The target was an HMA domain-containing protein from fabids.

Target sequence: MKQKIVLGVQMNCQKCRRKALEVVAETDGVSFLGLEGENKEKVVVIGDGVDAAKLACRLRKKVGHTAIISVAPTDN

Starting minibinder sequence: QPNYANSPELVEVFLNMIEEMIKIAENGGSDKEIKKVIKKAKKKAKKVIKKNKISASDFSFGFYDKVPKSLRKYYRKFVKDVVVSAYDEQQKAQ

Here is the predicted structure of the unmutated complex.
């Protein structure tokens, strides 16, 4: 079953955003990624078998402060 | 809520690349041969992204199920490079 994961990521620069997209895109099981929020501060991930906590940890390590906003099943 | 940019041309690039990788693997092809297919597909994807002004903000890659597990490492790297390319093109357009 696919899940929709929304992460709040501290991405104050274009290099930081580029890196966040890179980290998410190379994560196994991801079938969609996008940036949301008025300042593009939210990373939206849809995928099967994606570990939200592990992804958040990788983003914290490589990009910046990251919080898991939501994890929910999706019909997408 | 995410808006998926629907691009039949980009979908075709993804599917053709996957099919080509599978054929190479089935015929005992090398890592080098698969990487060559990936490199060619990346060039095509970059052109399609530029032509259709595809945004990195709503990228869909719903083809993981079509990729055998042994080839998913190549596919994942391809997806990463395409997404980054789309982001870079988006920044140039500003």

All structures, and the effects of all edits, were computed predictions rather than measurements.

The first mutant, D58N, had a favorable predicted effect on binding. Position 58 lay in the binder's strand, and asparagine rested against target Phe32 just as aspartate had, while the neighboring binder Phe59 picked up a contact with target Leu33. A neutral amide is cheaper to shield from water than a carboxylate, which may have suited a spot beside an aromatic ring. This mutant became the parent, the design on which further edits were made.

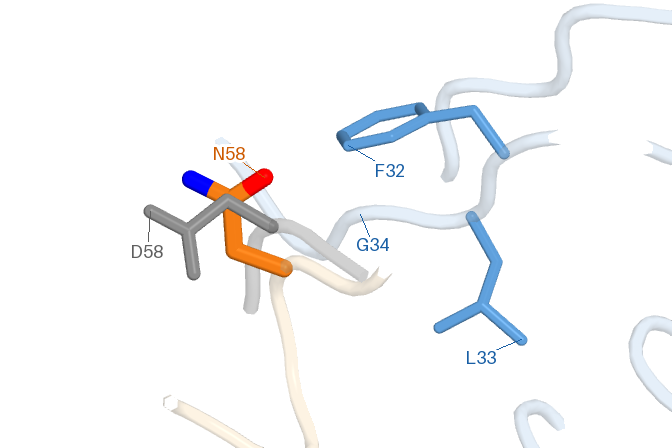
D58N, with the old side chain in gray, the new one in orange and target Phe32, Leu33 and Gly34 in blue. Here and below, any dashes link polar atoms that lie close in one sampled model; some don't hold up in repeat predictions, and the text doesn't count them.

Carrying F61S, the binder was predicted to bind less well than the parent. Phe61, also in the strand, had made a backbone hydrogen bond with target Ser31 and lain against target Val30, Ser31 and Leu33. Serine kept that bond and added others to the backbone of target Val30 and Ser31, but gave up the packing. Several new polar contacts elsewhere apparently could not make up for the missing ring either.

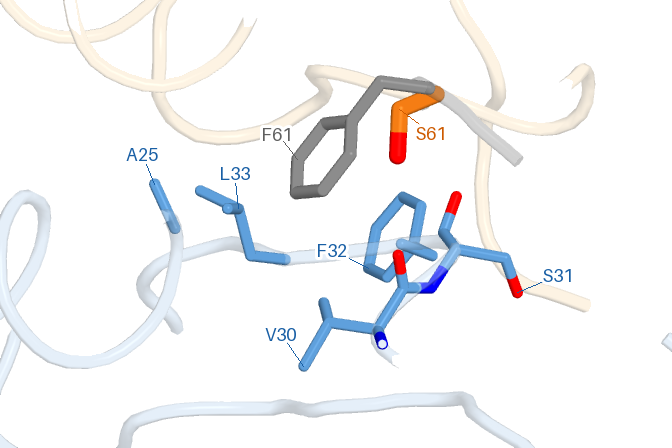
F61S beside target Ala25, Val30, Ser31, Phe32 and Leu33.

K80Y was a large loss for predicted binding. In the parent, Lys80 reached from the binder's third helix to Glu22 and Glu26 on a target helix, forming a salt bridge with Glu22. The mutant could not be placed reliably on the target, so it had no contacts to interpret. A bulky, uncharged ring was presumably a poor partner for two carboxylates.

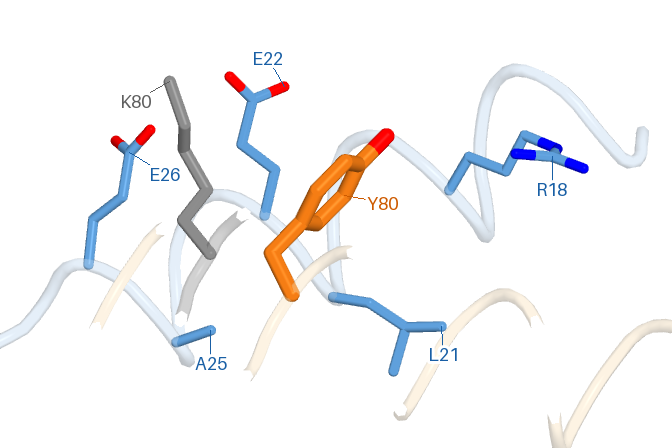
K80Y with target Arg18, Leu21, Glu22, Ala25 and Glu26.

With K80N, modelled affinity for the target fell sharply, and again no trustworthy complex emerged. Asparagine is small and polar, so bulk alone could not account for both results at this position. Both edits removed a positive charge on a long, flexible arm, which was probably what target Glu22 and Glu26 favored. The parent kept Lys80.

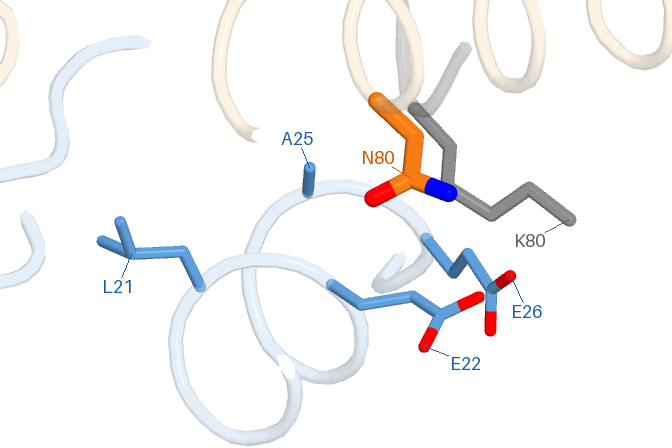
K80N with target Leu21, Glu22, Ala25 and Glu26.

Y4Q and R76I, made together, had an unfavorable effect on computed binding. Tyr4, in the binder's N-terminal loop, had leaned on target Phe32 and Ile46, whereas glutamine found no lasting partner. In the third helix, isoleucine stayed against target Glu26 and Asp28 but could not reproduce the arginine's salt bridge to Asp28. Binder Asn58 also left target Phe32, and binder Lys80 lost its bridge to target Glu22. Either edit could have been responsible, and neither was kept.

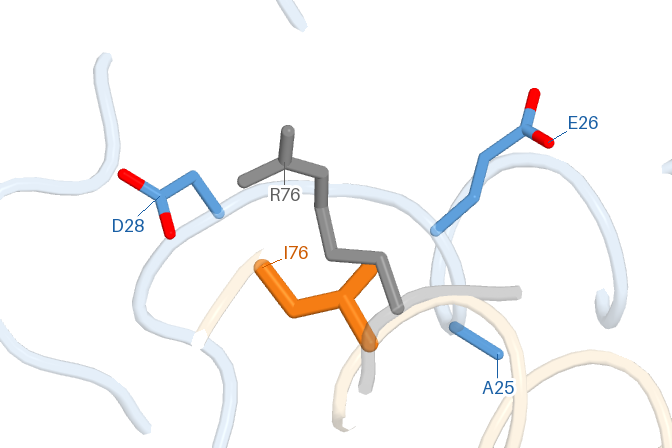
R76I near target Ala25, Glu26 and Asp28.

The mutant carrying F61G and Q91L was impaired in predicted binding relative to the parent. Glycine preserved the strand's backbone bond to target Ser31 but left nothing to cover target Val30 and Leu33, and binder Val83 lost touch with target Ala25. At the end of the third helix, leucine met target Gln14 as glutamine had. The earlier serine result made the missing ring the likelier cause, although Q91L was not tested alone.

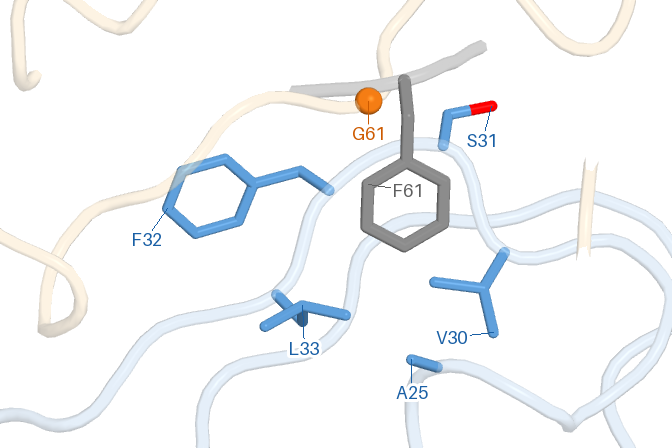
F61G beside target Ala25, Val30, Ser31, Phe32 and Leu33.

Y87S was a severe loss for modelled binding. Tyr87, late in the binder's third helix, had lain against target Arg18 and Leu21, and with serine there the binder had no dependable placement. Serine retains a hydroxyl but little else, which suggested that the ring mattered, as a broad surface for the leucine and the aliphatic stem of the arginine.

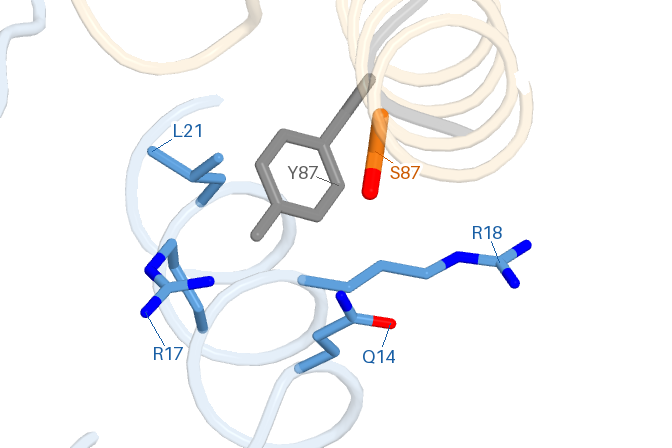
Y87S with target Gln14, Arg17, Arg18 and Leu21.

The next mutant combined F63G and V79S, and its predicted affinity improved. Binder position 63, in the loop after the strand, had no persistent target contact before or after, and position 79, in the third helix, only grazed target Ala25 in either form. Elsewhere, binder Phe61 gained a contact with that alanine, and binder Lys80 switched its salt bridge from target Glu22 to Glu26. Binder Phe59 and Arg76 lost their packing against target Leu33 and Asp28, respectively. The interface may have resettled, but the contacts offered no clear cause and neither edit could be credited alone. Both passed into the new parent.

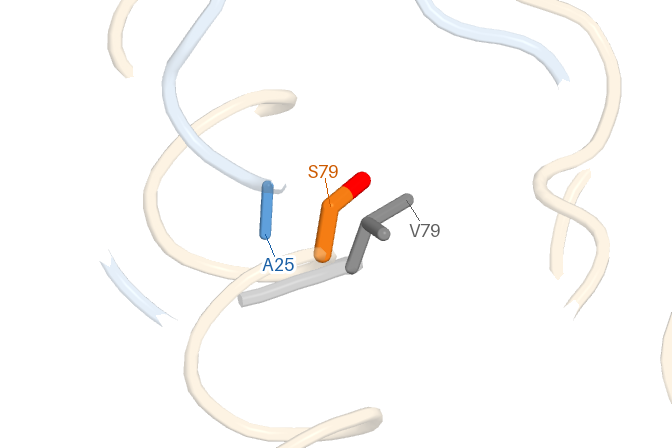
V79S next to target Ala25.

The predicted effect of F61W on binding was strongly unfavorable. Tryptophan touched the same target residues as the parent's phenylalanine, Ala25 and the stretch from Val30 to Leu33, kept the backbone bond to Ser31 and added a hydrogen bond to the Val30 backbone. Some packing was gained elsewhere, though binder Lys80 lost its bridge to target Glu26. These contacts did not explain so large a drop; perhaps the larger ring strained a site that phenylalanine already filled.

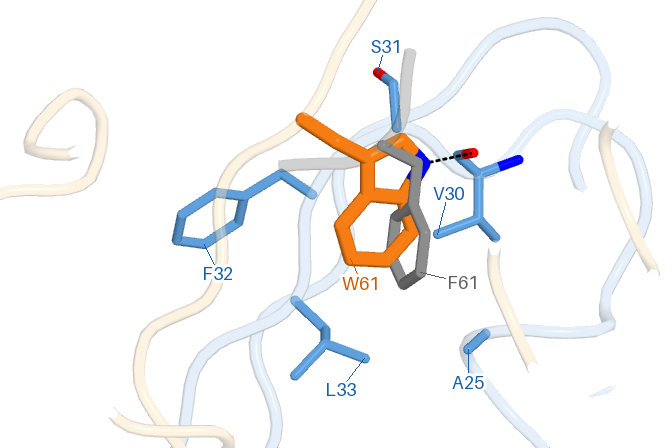
F61W beside target Ala25, Val30, Ser31, Phe32 and Leu33.

Carrying Y64E, the binder was expected to bind more weakly than the parent. Tyr64, in the loop beyond the strand, had covered target Asp28 and Gly29. Glutamate stayed against Gly29 and hydrogen-bonded to its backbone, but brought a negative charge close to Asp28. Binder Arg76 and Lys80 also lost their salt bridges to target Asp28 and Glu26. Repulsion from this acidic patch was the simplest reading.

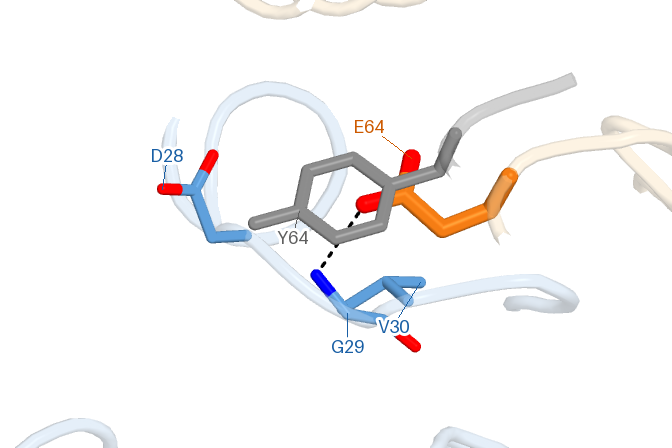
Y64E with target Asp28, Gly29 and Val30.

P2K was binding-neutral in the prediction. Near the binder's N terminus, Pro2 had touched target Asn76, and lysine formed a salt bridge with target Glu36 instead. An ion pair on a mobile end may barely repay the cost of ordering it and displacing water. The edit was not carried forward.

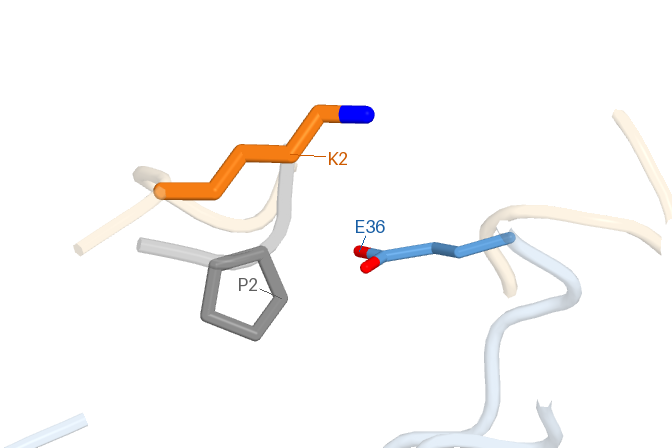
P2K near target Glu36, with the old binder laid onto the new pose.

With D88A, computed affinity dropped steeply. Asp88, in the binder's third helix, had formed a salt bridge with target Arg18, and the alanine mutant gave no credible bound arrangement. Alanine is comfortable in helices, so the lost charge seemed a likelier cause than a damaged fold.

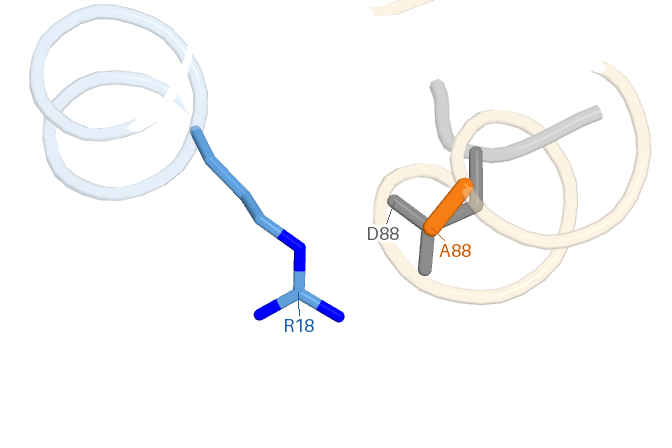
D88A and target Arg18, with the mutant laid onto the parent's pose.

P2E had essentially no predicted effect on binding. Glutamate gave up the proline's contact with target Asn76 and found no stable replacement. Since opposite charges had fared alike here, binder position 2 appeared to contribute little. The parent kept its proline.

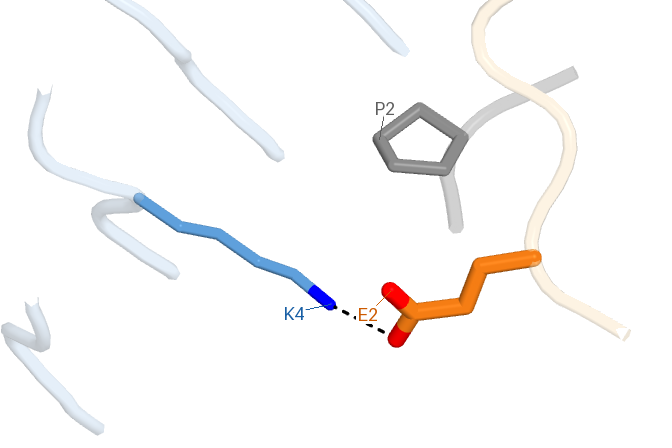
P2E and target Lys4, with the old binder laid onto the new pose.

Carrying D88Y, the binder was badly impaired in modelled binding compared with the parent. The carboxylate that had paired with target Arg18 was gone, and the complex could not be modelled with any certainty. Tyrosine can stack against arginine, yet it served no more as a substitute than alanine had, which pointed again to the negative charge.

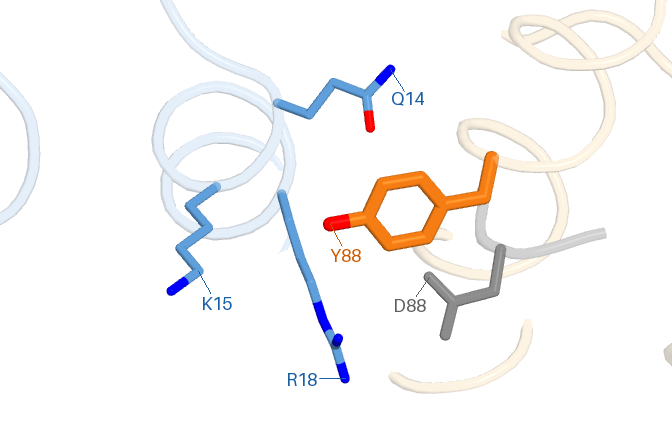
D88Y with target Gln14, Lys15 and Arg18.

R76H was a gain for predicted binding. The arginine, in the binder's third helix, had rested on target Glu26 and bridged to target Asp28. Histidine lay against both and hydrogen-bonded to Asp28, while binder Arg72, a turn earlier, took over the salt bridge. The aspartate thus had two polar partners on this helix, which may explain the benefit. Isoleucine, tried earlier alongside Y4Q, could not have offered that hydrogen bond. This mutant became the parent.

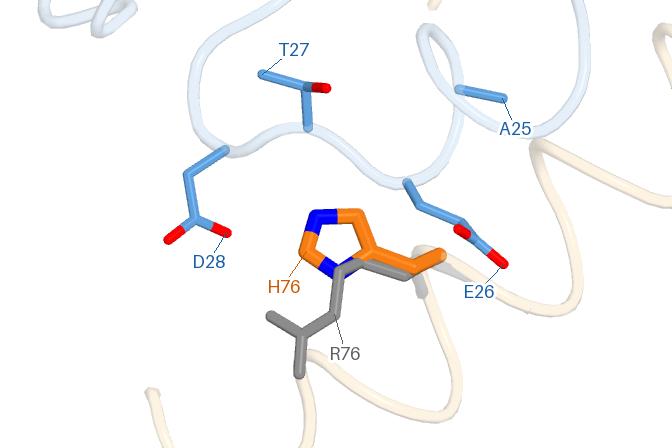
R76H with target Ala25, Glu26, Thr27 and Asp28.

With G62Q, predicted affinity was about the same as the parent's. Position 62, just past the binder's strand, made no sustained contact with the target as either glycine or glutamine. The adjacent Phe61 lost its contact with target Phe32 at no evident cost, and the edit was not retained.

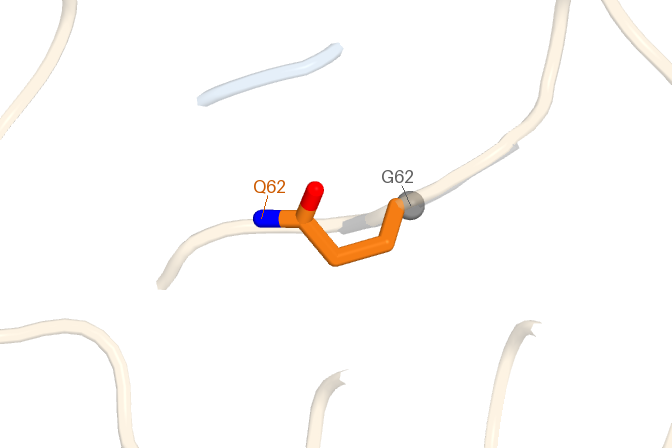
G62Q, with no target residue close enough to be drawn.

The computed effect of V84A on binding was close to null. Val84, in the binder's third helix, had touched target Arg18 and Glu22. The shorter alanine reached only Glu22, while binder Ser79 settled against target Ala25. The valine's extra methyl groups seemed dispensable, but removing them brought no advantage, so the parent stood.

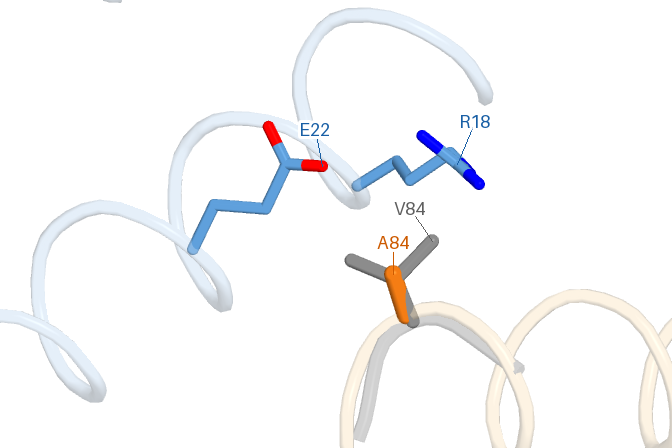
V84A with target Arg18 and Glu22.

Carrying K80M, the binder was predicted to bind far more weakly than the parent. Lys80 had lain along target Glu22 and Glu26, its salt bridge now going to Glu26, and the mutant yielded no reliable binding mode. Methionine comes close to lysine in length and flexibility but has no charge. Together with the tyrosine and asparagine results, this argued that the acidic pair needed a positive partner.

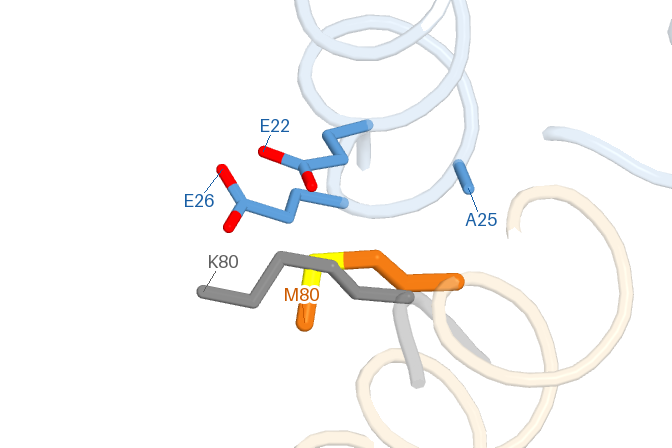
K80M with target Glu22, Ala25 and Glu26.

Q90E was a gain for modelled binding. Position 90, near the end of the binder's third helix, had no steady partner on the target before or after. The only new contact was far along the chain, a hydrogen bond from binder Tyr4 to target Lys4. Longer-range attraction to target Arg17 and Arg18 was conceivable, but the contacts did not establish a cause. The edit was kept.

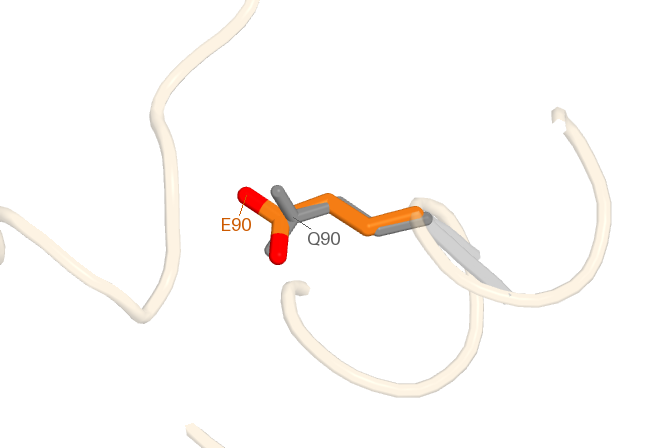
Q90E, with no target residue near enough to be shown.

That mutant was the best design overall. It carried D58N, F63G, R76H, V79S and Q90E, and its predicted binding was far better than that of the start, with a confidently modelled interface.

Final sequence: QPNYANSPELVEVFLNMIEEMIKIAENGGSDKEIKKVIKKAKKKAKKVIKKNKISASNFSFGGYDKVPKSLRKYYHKFSKDVVVSAYDEEQKAQ

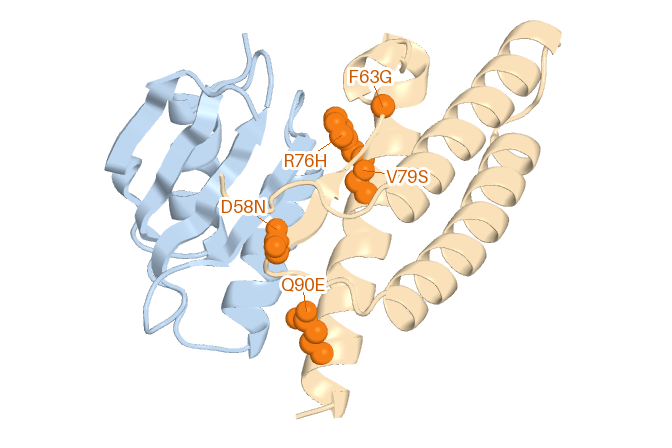
The whole final complex, with the target in pale blue, the binder in pale orange and the side chains that differ from the start as orange spheres.

Taken together, the predictions favored a binder that paired a strand with the target's strand and laid a helix along the target's helix. Binder Ser57, Phe59 and Phe61 made backbone hydrogen bonds to target Leu35, Leu33 and Ser31, respectively. Along that edge, neutral asparagine was preferred to aspartate at binder position 58, against target Phe32, which binder Tyr4 also covered. Phenylalanine was the best residue tried at position 61, where mutants with small side chains did worse and the one with tryptophan much worse.

On the binder's helix, the predictions depended most on a positive Lys80 facing target Glu22 and Glu26, an aromatic Tyr87 over target Arg18 and Leu21, and a negative Asp88 paired with that same arginine. Around target Asp28 they favored hydrogen-bond donors and a positive charge, supplied by binder Tyr64, His76 and Arg72. Binder positions 2, 62 and 84 tolerated the edits tried, while Gly63 with Ser79, and Glu90, were favored despite having little or no direct contact. The changes to avoid, by these predictions, were removing the charge at binder position 80 or 88, stripping the ring from 87, resizing 61, and placing an acid beside target Asp28.